Engineer: A phenylalanine on one strand marks this site on a flavin reductase family protein from an Oscillospiraceae bacterium.

The target is: MEINMALYSEYIEKAAEILPKGAFLTTFDGSKVNTMTIGWGTFGFQWGIPTAEVMVRQSRFTKEILDNSMEFTLTFPLDSSMQKELGGCGQKSGRDCDKIKEFNLTTVSAKEISTPVVACKGIAFECKVIAKTEMTTESTNPEVMDKWYKSGDLHTVYYAKVLACYELD

The starting nanobody is: QVQLQESGGGLVQAGGSLRLSCAASGISISRFVMAWYRQTPGKQRERIAIIFRSGGINYVDSVKGRFTISRDDAKNTMYLQMNSLIPEDTAVYYCNLLRFAGPTLETFWGRGTQVTVSS

Predicted starting complex, target first:
Amino acid sequence: MEINMALYSEYIEKAAEILPKGAFLTTFDGSKVNTMTIGWGTFGFQWGIPTAEVMVRQSRFTKEILDNSMEFTLTFPLDSSMQKELGGCGQKSGRDCDKIKEFNLTTVSAKEISTPVVACKGIAFECKVIAKTEMTTESTNPEVMDKWYKSGDLHTVYYAKVLACYELD
Amino acid sequence: QVQLQESGGGLVQAGGSLRLSCAASGISISRFVMAWYRQTPGKQRERIAIIFRSGGINYVDSVKGRFTISRDDAKNTMYLQMNSLIPEDTAVYYCNLLRFAGPTLETFWGRGTQVTVSS
Repeated sequence: MEINMALYSEYIEKAAEILPKGAFLTTFDGSKVNTMTIGWGTFGFQWGIPTAEVMVRQSRFTKEILDNSMEFTLTFPLDSSMQKELGGCGQKSGRDCDKIKEFNLTTVSAKEISTPVVACKGIAFECKVIAKTEMTTESTNPEVMDKWYKSGDLHTVYYAKVLACYELD
Repeated sequence: QVQLQESGGGLVQAGGSLRLSCAASGISISRFVMAWYRQTPGKQRERIAIIFRSGGINYVDSVKGRFTISRDDAKNTMYLQMNSLIPEDTAVYYCNLLRFAGPTLETFWGRGTQVTVSS
């Protein structure tokens, strides 16, 4: 599997600009496709490879799936047409509904992994988890703990190799 | 034209081992999710092991530590190594492959192979 580093650099620049508005984090458990909205993450270069890092609260359905499948896709919508769907997928649990059907999302097959890609005009990343860390109170700045984790439910951070990134139509 | 063929089943005494194979034709397995299911009479098929293209693997608790799922992409074959077998493992074992064709999840099954564990 080979990624074009020039395209990776271009796409992470765009993805970082979009991320505060929301992106789809998509997983597949072998039976059902699930998606959730994320607004936090990082892109980088670690272990000699291009990476993406996503944060998933330890209570979320997505964590259960991802700990087993060790893969995910990201979709960054390039325009505002998906904001209603992003809002809905951020509020509901895939434990309680089939979000793909409920929000009339379309998916397409991934190129490099099993997990499909939520389709829209946007940028897709296909990712293989290679490491994860559980955030702890002891390793987290008290200001961050106070602002974001007063009620607990810290994040698991997943470090993933980016296997493909490309524009969707 | 996708076909899955299980083999390696049979009669074994408790404590013994078997290795099941699932040979695929009409498709390269390297890009797809594959799984082993089992079914006893009167019960629904139960997924017991799953392997993702990325290398993610999961087992149900009843087989964890005793069964190992693997794939050999060059031979286009998935395996289930079954150790420390107990009578409760007696079932028909099915090979499963999942393929997305755009938004549609296509599901393929083998015909199954009987495993019987005697006390």

Analyst: That is target F28, numbering each chain sequentially rather than by antibody convention. Every structure and binding effect here comes from computation, not measurement.

Engineer: In CDR3, P103 only grazes target T107. What does P103S do?

Analyst: The ranking hardly moves, so the starting design stays. Serine makes the same faint contact.

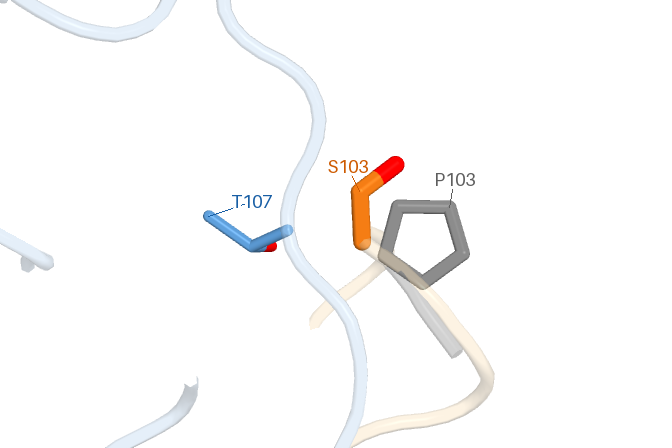
P103S beside target T107, with the old side chain gray, the new one orange and target residues blue. Dashes in these pictures mark polar contacts in a single prediction; a bond that most other predictions lack is treated as absent in the text.

Engineer: Binder L105 rests against target F28. And L105F?

Analyst: It ranks worse. The ring reaches target F28 and P116, but binder F100 shifts from target F28 and V33 toward T107 through S109, losing its backbone hydrogen bond. The two binder rings probably compete for space.

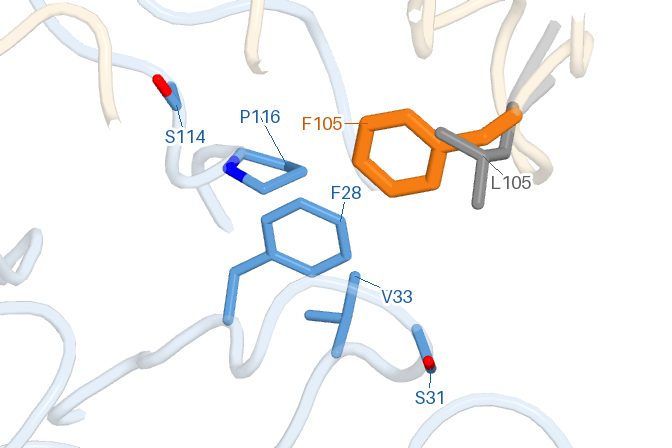
L105F near target F28, V33 and P116.

Engineer: What about I50V, F52L and F100Q? I50 skims target D29 and G30, F52 meets target F28, D29 and S69, and F100 covers target F28, V33 and P116.

Analyst: Computed binding drops sharply, and no reliable pose emerges. Losing both rings around target F28 is a plausible cause, though no edit is isolated.

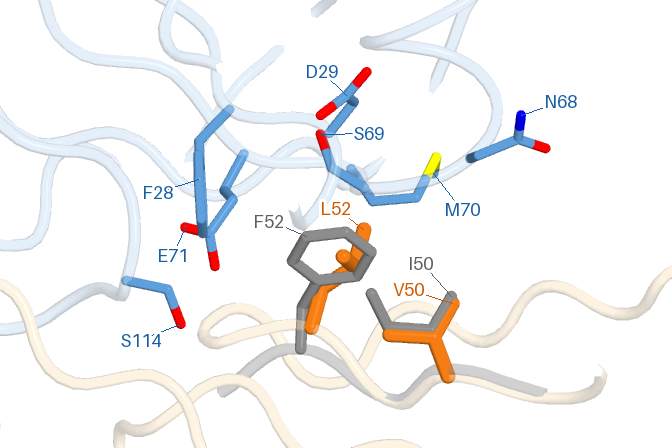
F52L and I50V, overlaid on the earlier pose, near target F28, D29 and S69.

Engineer: Suppose F52R alone replaces that ring beside target F28 and D29.

Analyst: The variant ranks far worse and cannot be placed confidently. Despite the nearby aspartate, a flexible, charged side chain apparently cannot replace the ring's packing.

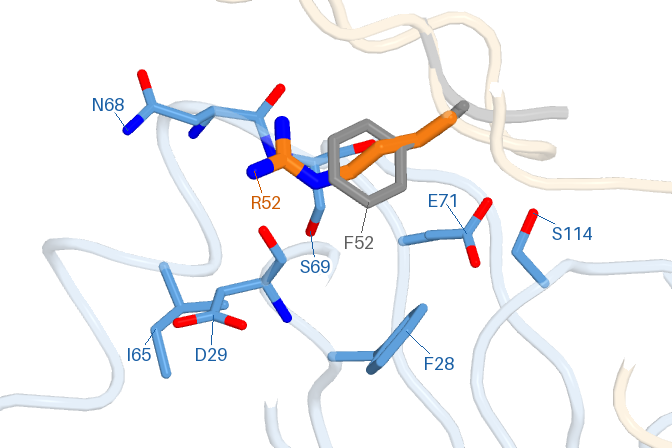
F52R, overlaid on the earlier pose, near target F28, D29 and S69.

Engineer: Binder V33 touches target F28, while G56 brushes target N68, S69 and M70. How do V33T and G56T fare?

Analyst: The modelled interaction gets stronger, making this the best design so far. T33 hydrogen-bonds to target S114, and T56 bonds to the target's S69 backbone and lies against M70. Neighbouring CDR2 contacts rearrange too, and either new hydroxyl may be helping.

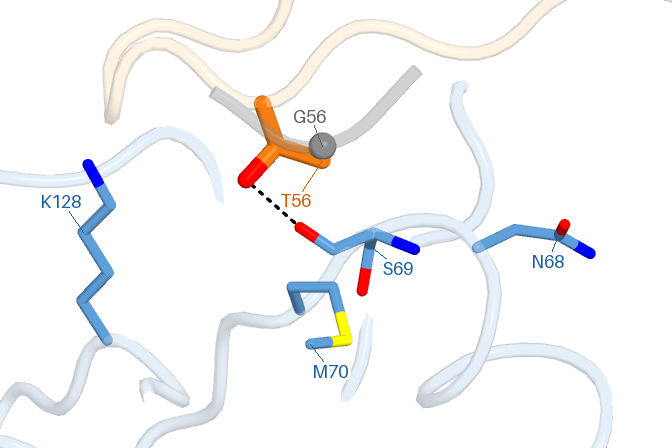
G56T beside target N68, S69 and M70.

Engineer: On that background, P103 still scarcely reaches target T107. What does P103S do here?

Analyst: It ranks better and is kept. Serine now hydrogen-bonds to the target's T107 backbone. Perhaps the threonines seat the binder differently enough to bring that partner within reach.

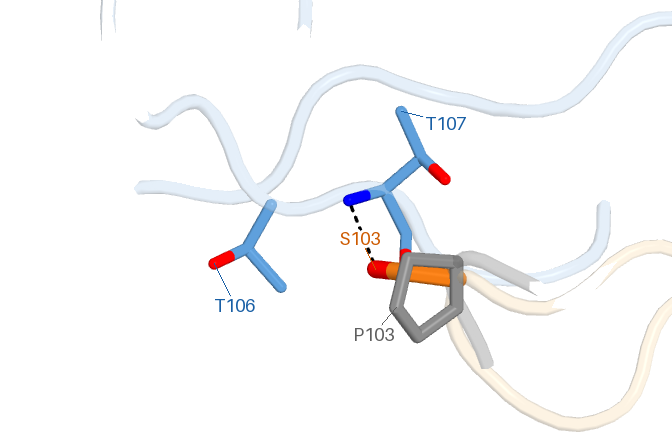
P103S beside target T106 and T107.

Engineer: Binder R53 bonds to the backbone of target A110, K111 and I113, and L105 contacts target F28 and S31. What follows from R53M with L105Q?

Analyst: The predicted effect is strongly negative, and the pose changes. M53 lies against target S109, while Q105 keeps target F28 and bonds to the S31 backbone. Methionine lacks arginine's hydrogen-bond donors, which may release the target loop, but L105Q could contribute.

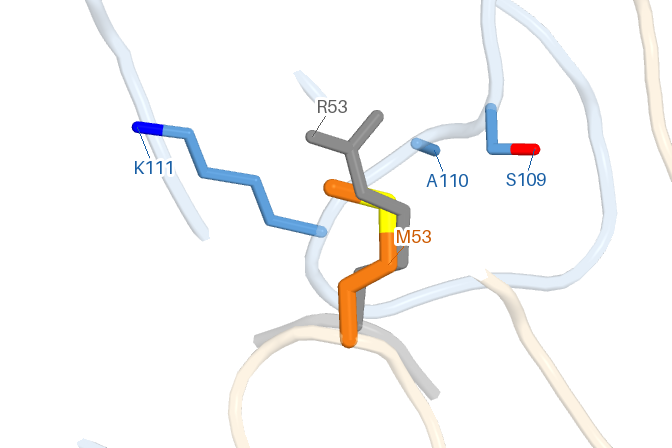
R53M near target S109, A110 and K111, with the old binder overlaid on the new pose.

Engineer: And R31M, F52Y and F100P? R31 has no lasting contact, F52 now meets target D29, S69, E71 and S114, and F100 still covers target F28, V33 and P116.

Analyst: This is expected to be a much weaker binder, with no dependable pose. Proline removes an aromatic ring and constrains the backbone, a likely cost, though the other edits cannot be cleared.

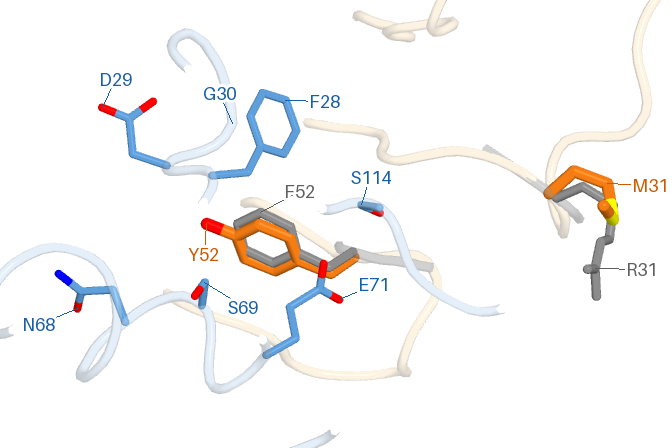
F52Y and R31M, shown with target F28, D29, S69 and E71.

Engineer: T33 bonds to target S114, and S103 to target T107. What if T33V and S103P restore the originals?

Analyst: The result ranks far worse. Valine returns to target F28, but both hydrogen bonds vanish, as does the one from R53 to target I113. T56 remains, so it seems insufficient without those polar contacts.

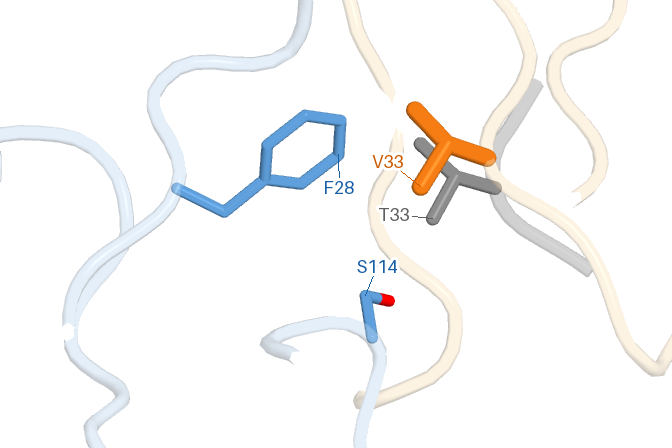
T33V beside target F28 and S114.

Engineer: Consider I29F, S30D and L98K. The two CDR1 residues make no stable contact, and L98 sits against target F28 and G30.

Analyst: Computed binding goes up substantially, and all three enter the best design so far. Binder F29 and D30 still lack stable contacts, and K98 only skims target G30 and S31. However, T33 and F52 now meet target F28, and S54 gains a backbone bond to target E71. The benefit may be indirect, and the contacts do not reveal which edit supplies it.

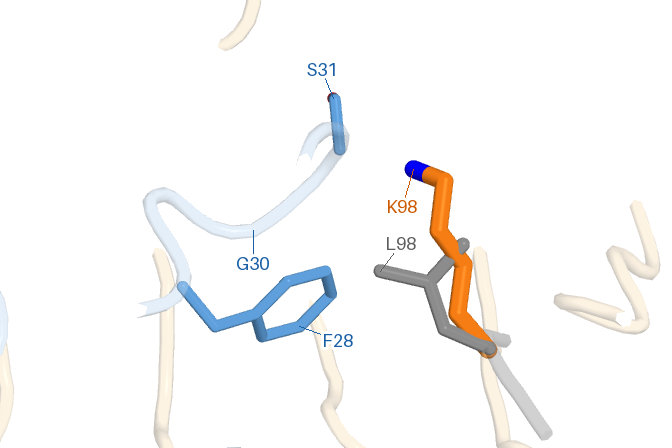
L98K near target F28, G30 and S31.

Engineer: Binder S54 hydrogen-bonds with target E71 and K128 and touches I113. What about S54D?

Analyst: The modelled interaction gets much weaker, leaving no trustworthy pose. Aspartate probably fails because it replaces a hydroxyl donor with a negative charge beside target E71.

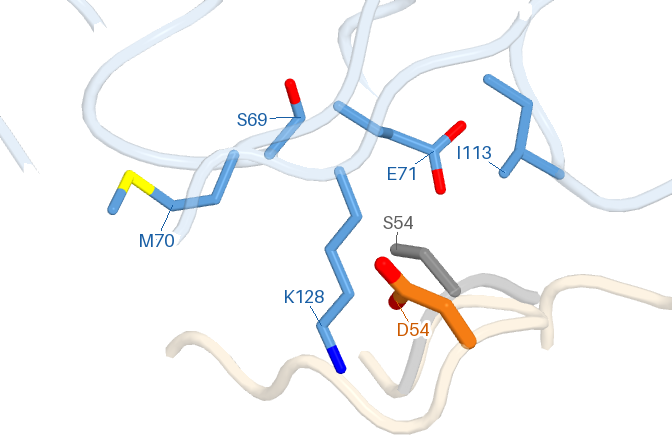
S54D, overlaid on the earlier pose, near target E71, I113 and K128.

Engineer: T56 bonds to the target's S69 backbone and touches M70. How does T56Y compare?

Analyst: It ranks about level, so threonine stays. Tyrosine spreads over target N68, S69 and M70, but the hydrogen bond goes and F52 leaves target F28. The gains and losses may cancel.

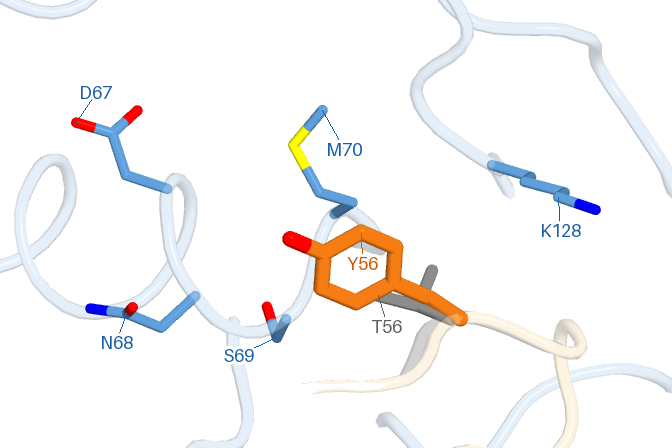
T56Y beside target N68, S69 and M70.

Engineer: Binder G55 lightly touches target K128. What does G55D do?

Analyst: Computed binding is essentially unchanged, and glycine stays. Aspartate also only grazes the lysine, so the opposite charges apparently form no useful pair.

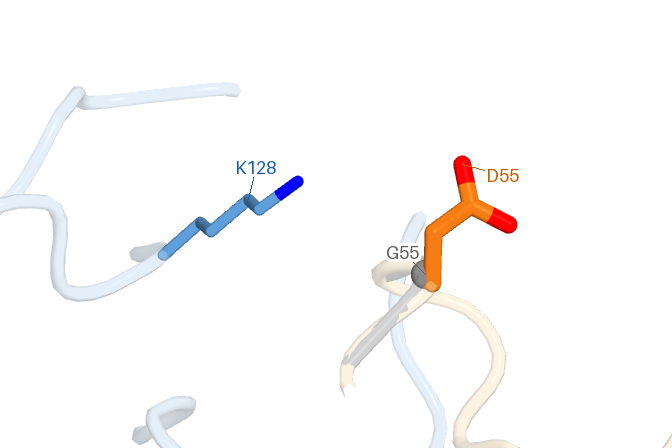
G55D beside target K128.

Engineer: G102 brushes target T107 through S109, and L105 leans on target F28 and S31. What about G102Y with L105N?

Analyst: The predicted effect is large and negative, with no convincing pose. A shorter, polar residue may suit target F28 poorly, and replacing glycine may strain CDR3.

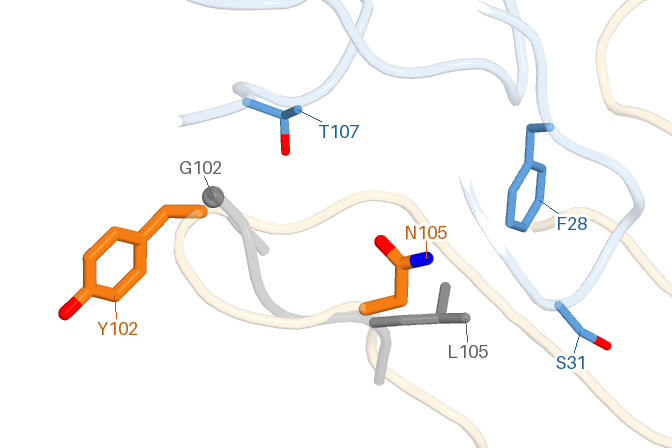
G102Y and L105N, overlaid on the earlier pose, near target F28, S31 and T107.

Engineer: And G102Y with R53W and S103H? Here R53 bonds to the target loop around K111, and S103 to target T107.

Analyst: That ranks worse. W53 keeps the packing on target E112 through S114 and the backbone bond to S114, but loses arginine's side-chain bonds. H103 trades its bond for contact with target T106, and Y102 remains peripheral. Lost hydrogen bonds likely matter. Since a pose survives with Y102 here, L105N looks more suspect in the previous variant.

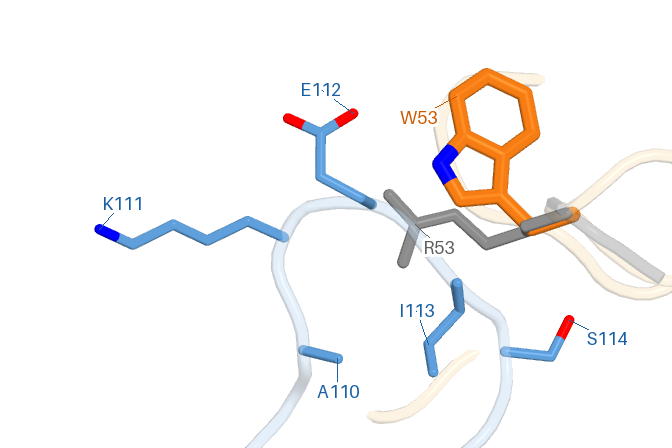
R53W beside target A110 through S114.

Engineer: Which design is best overall?

Analyst: The one carrying I29F, S30D, V33T, G56T, L98K and P103S, which ranks far better than the start and has a confidently predicted interface.

Its sequence is: QVQLQESGGGLVQAGGSLRLSCAASGISFDRFTMAWYRQTPGKQRERIAIIFRSGTINYVDSVKGRFTISRDDAKNTMYLQMNSLIPEDTAVYYCNLKRFAGSTLETFWGRGTQVTVSS

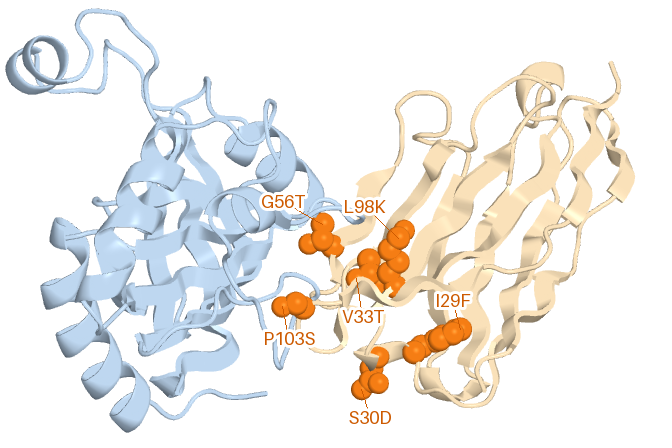
The final complex, with the target pale blue, the binder pale orange and side chains changed from the start as orange spheres.

Engineer: What does this target want from a binder?

Analyst: The predictions favor nonpolar packing around target F28, supplied by binder F52, F100 and L105. Around that patch they favor hydrogen-bond donors: R53 for the target backbone at A110, K111 and I113, and small hydroxyl residues at binder 33, 54, 56 and 103 for target S114, E71, S69 and T107, respectively. Tyrosine is also tolerated at 56. Binder R47 and N58 bond to target D29 and N68 but are untested, and binder F29, D30 and K98 are supported only as a group.

The predictions argue against arginine at binder 52, aspartate at 54 and phenylalanine at 105. Less directly, combined edits warn against replacing R53 or F100, or making position 105 polar.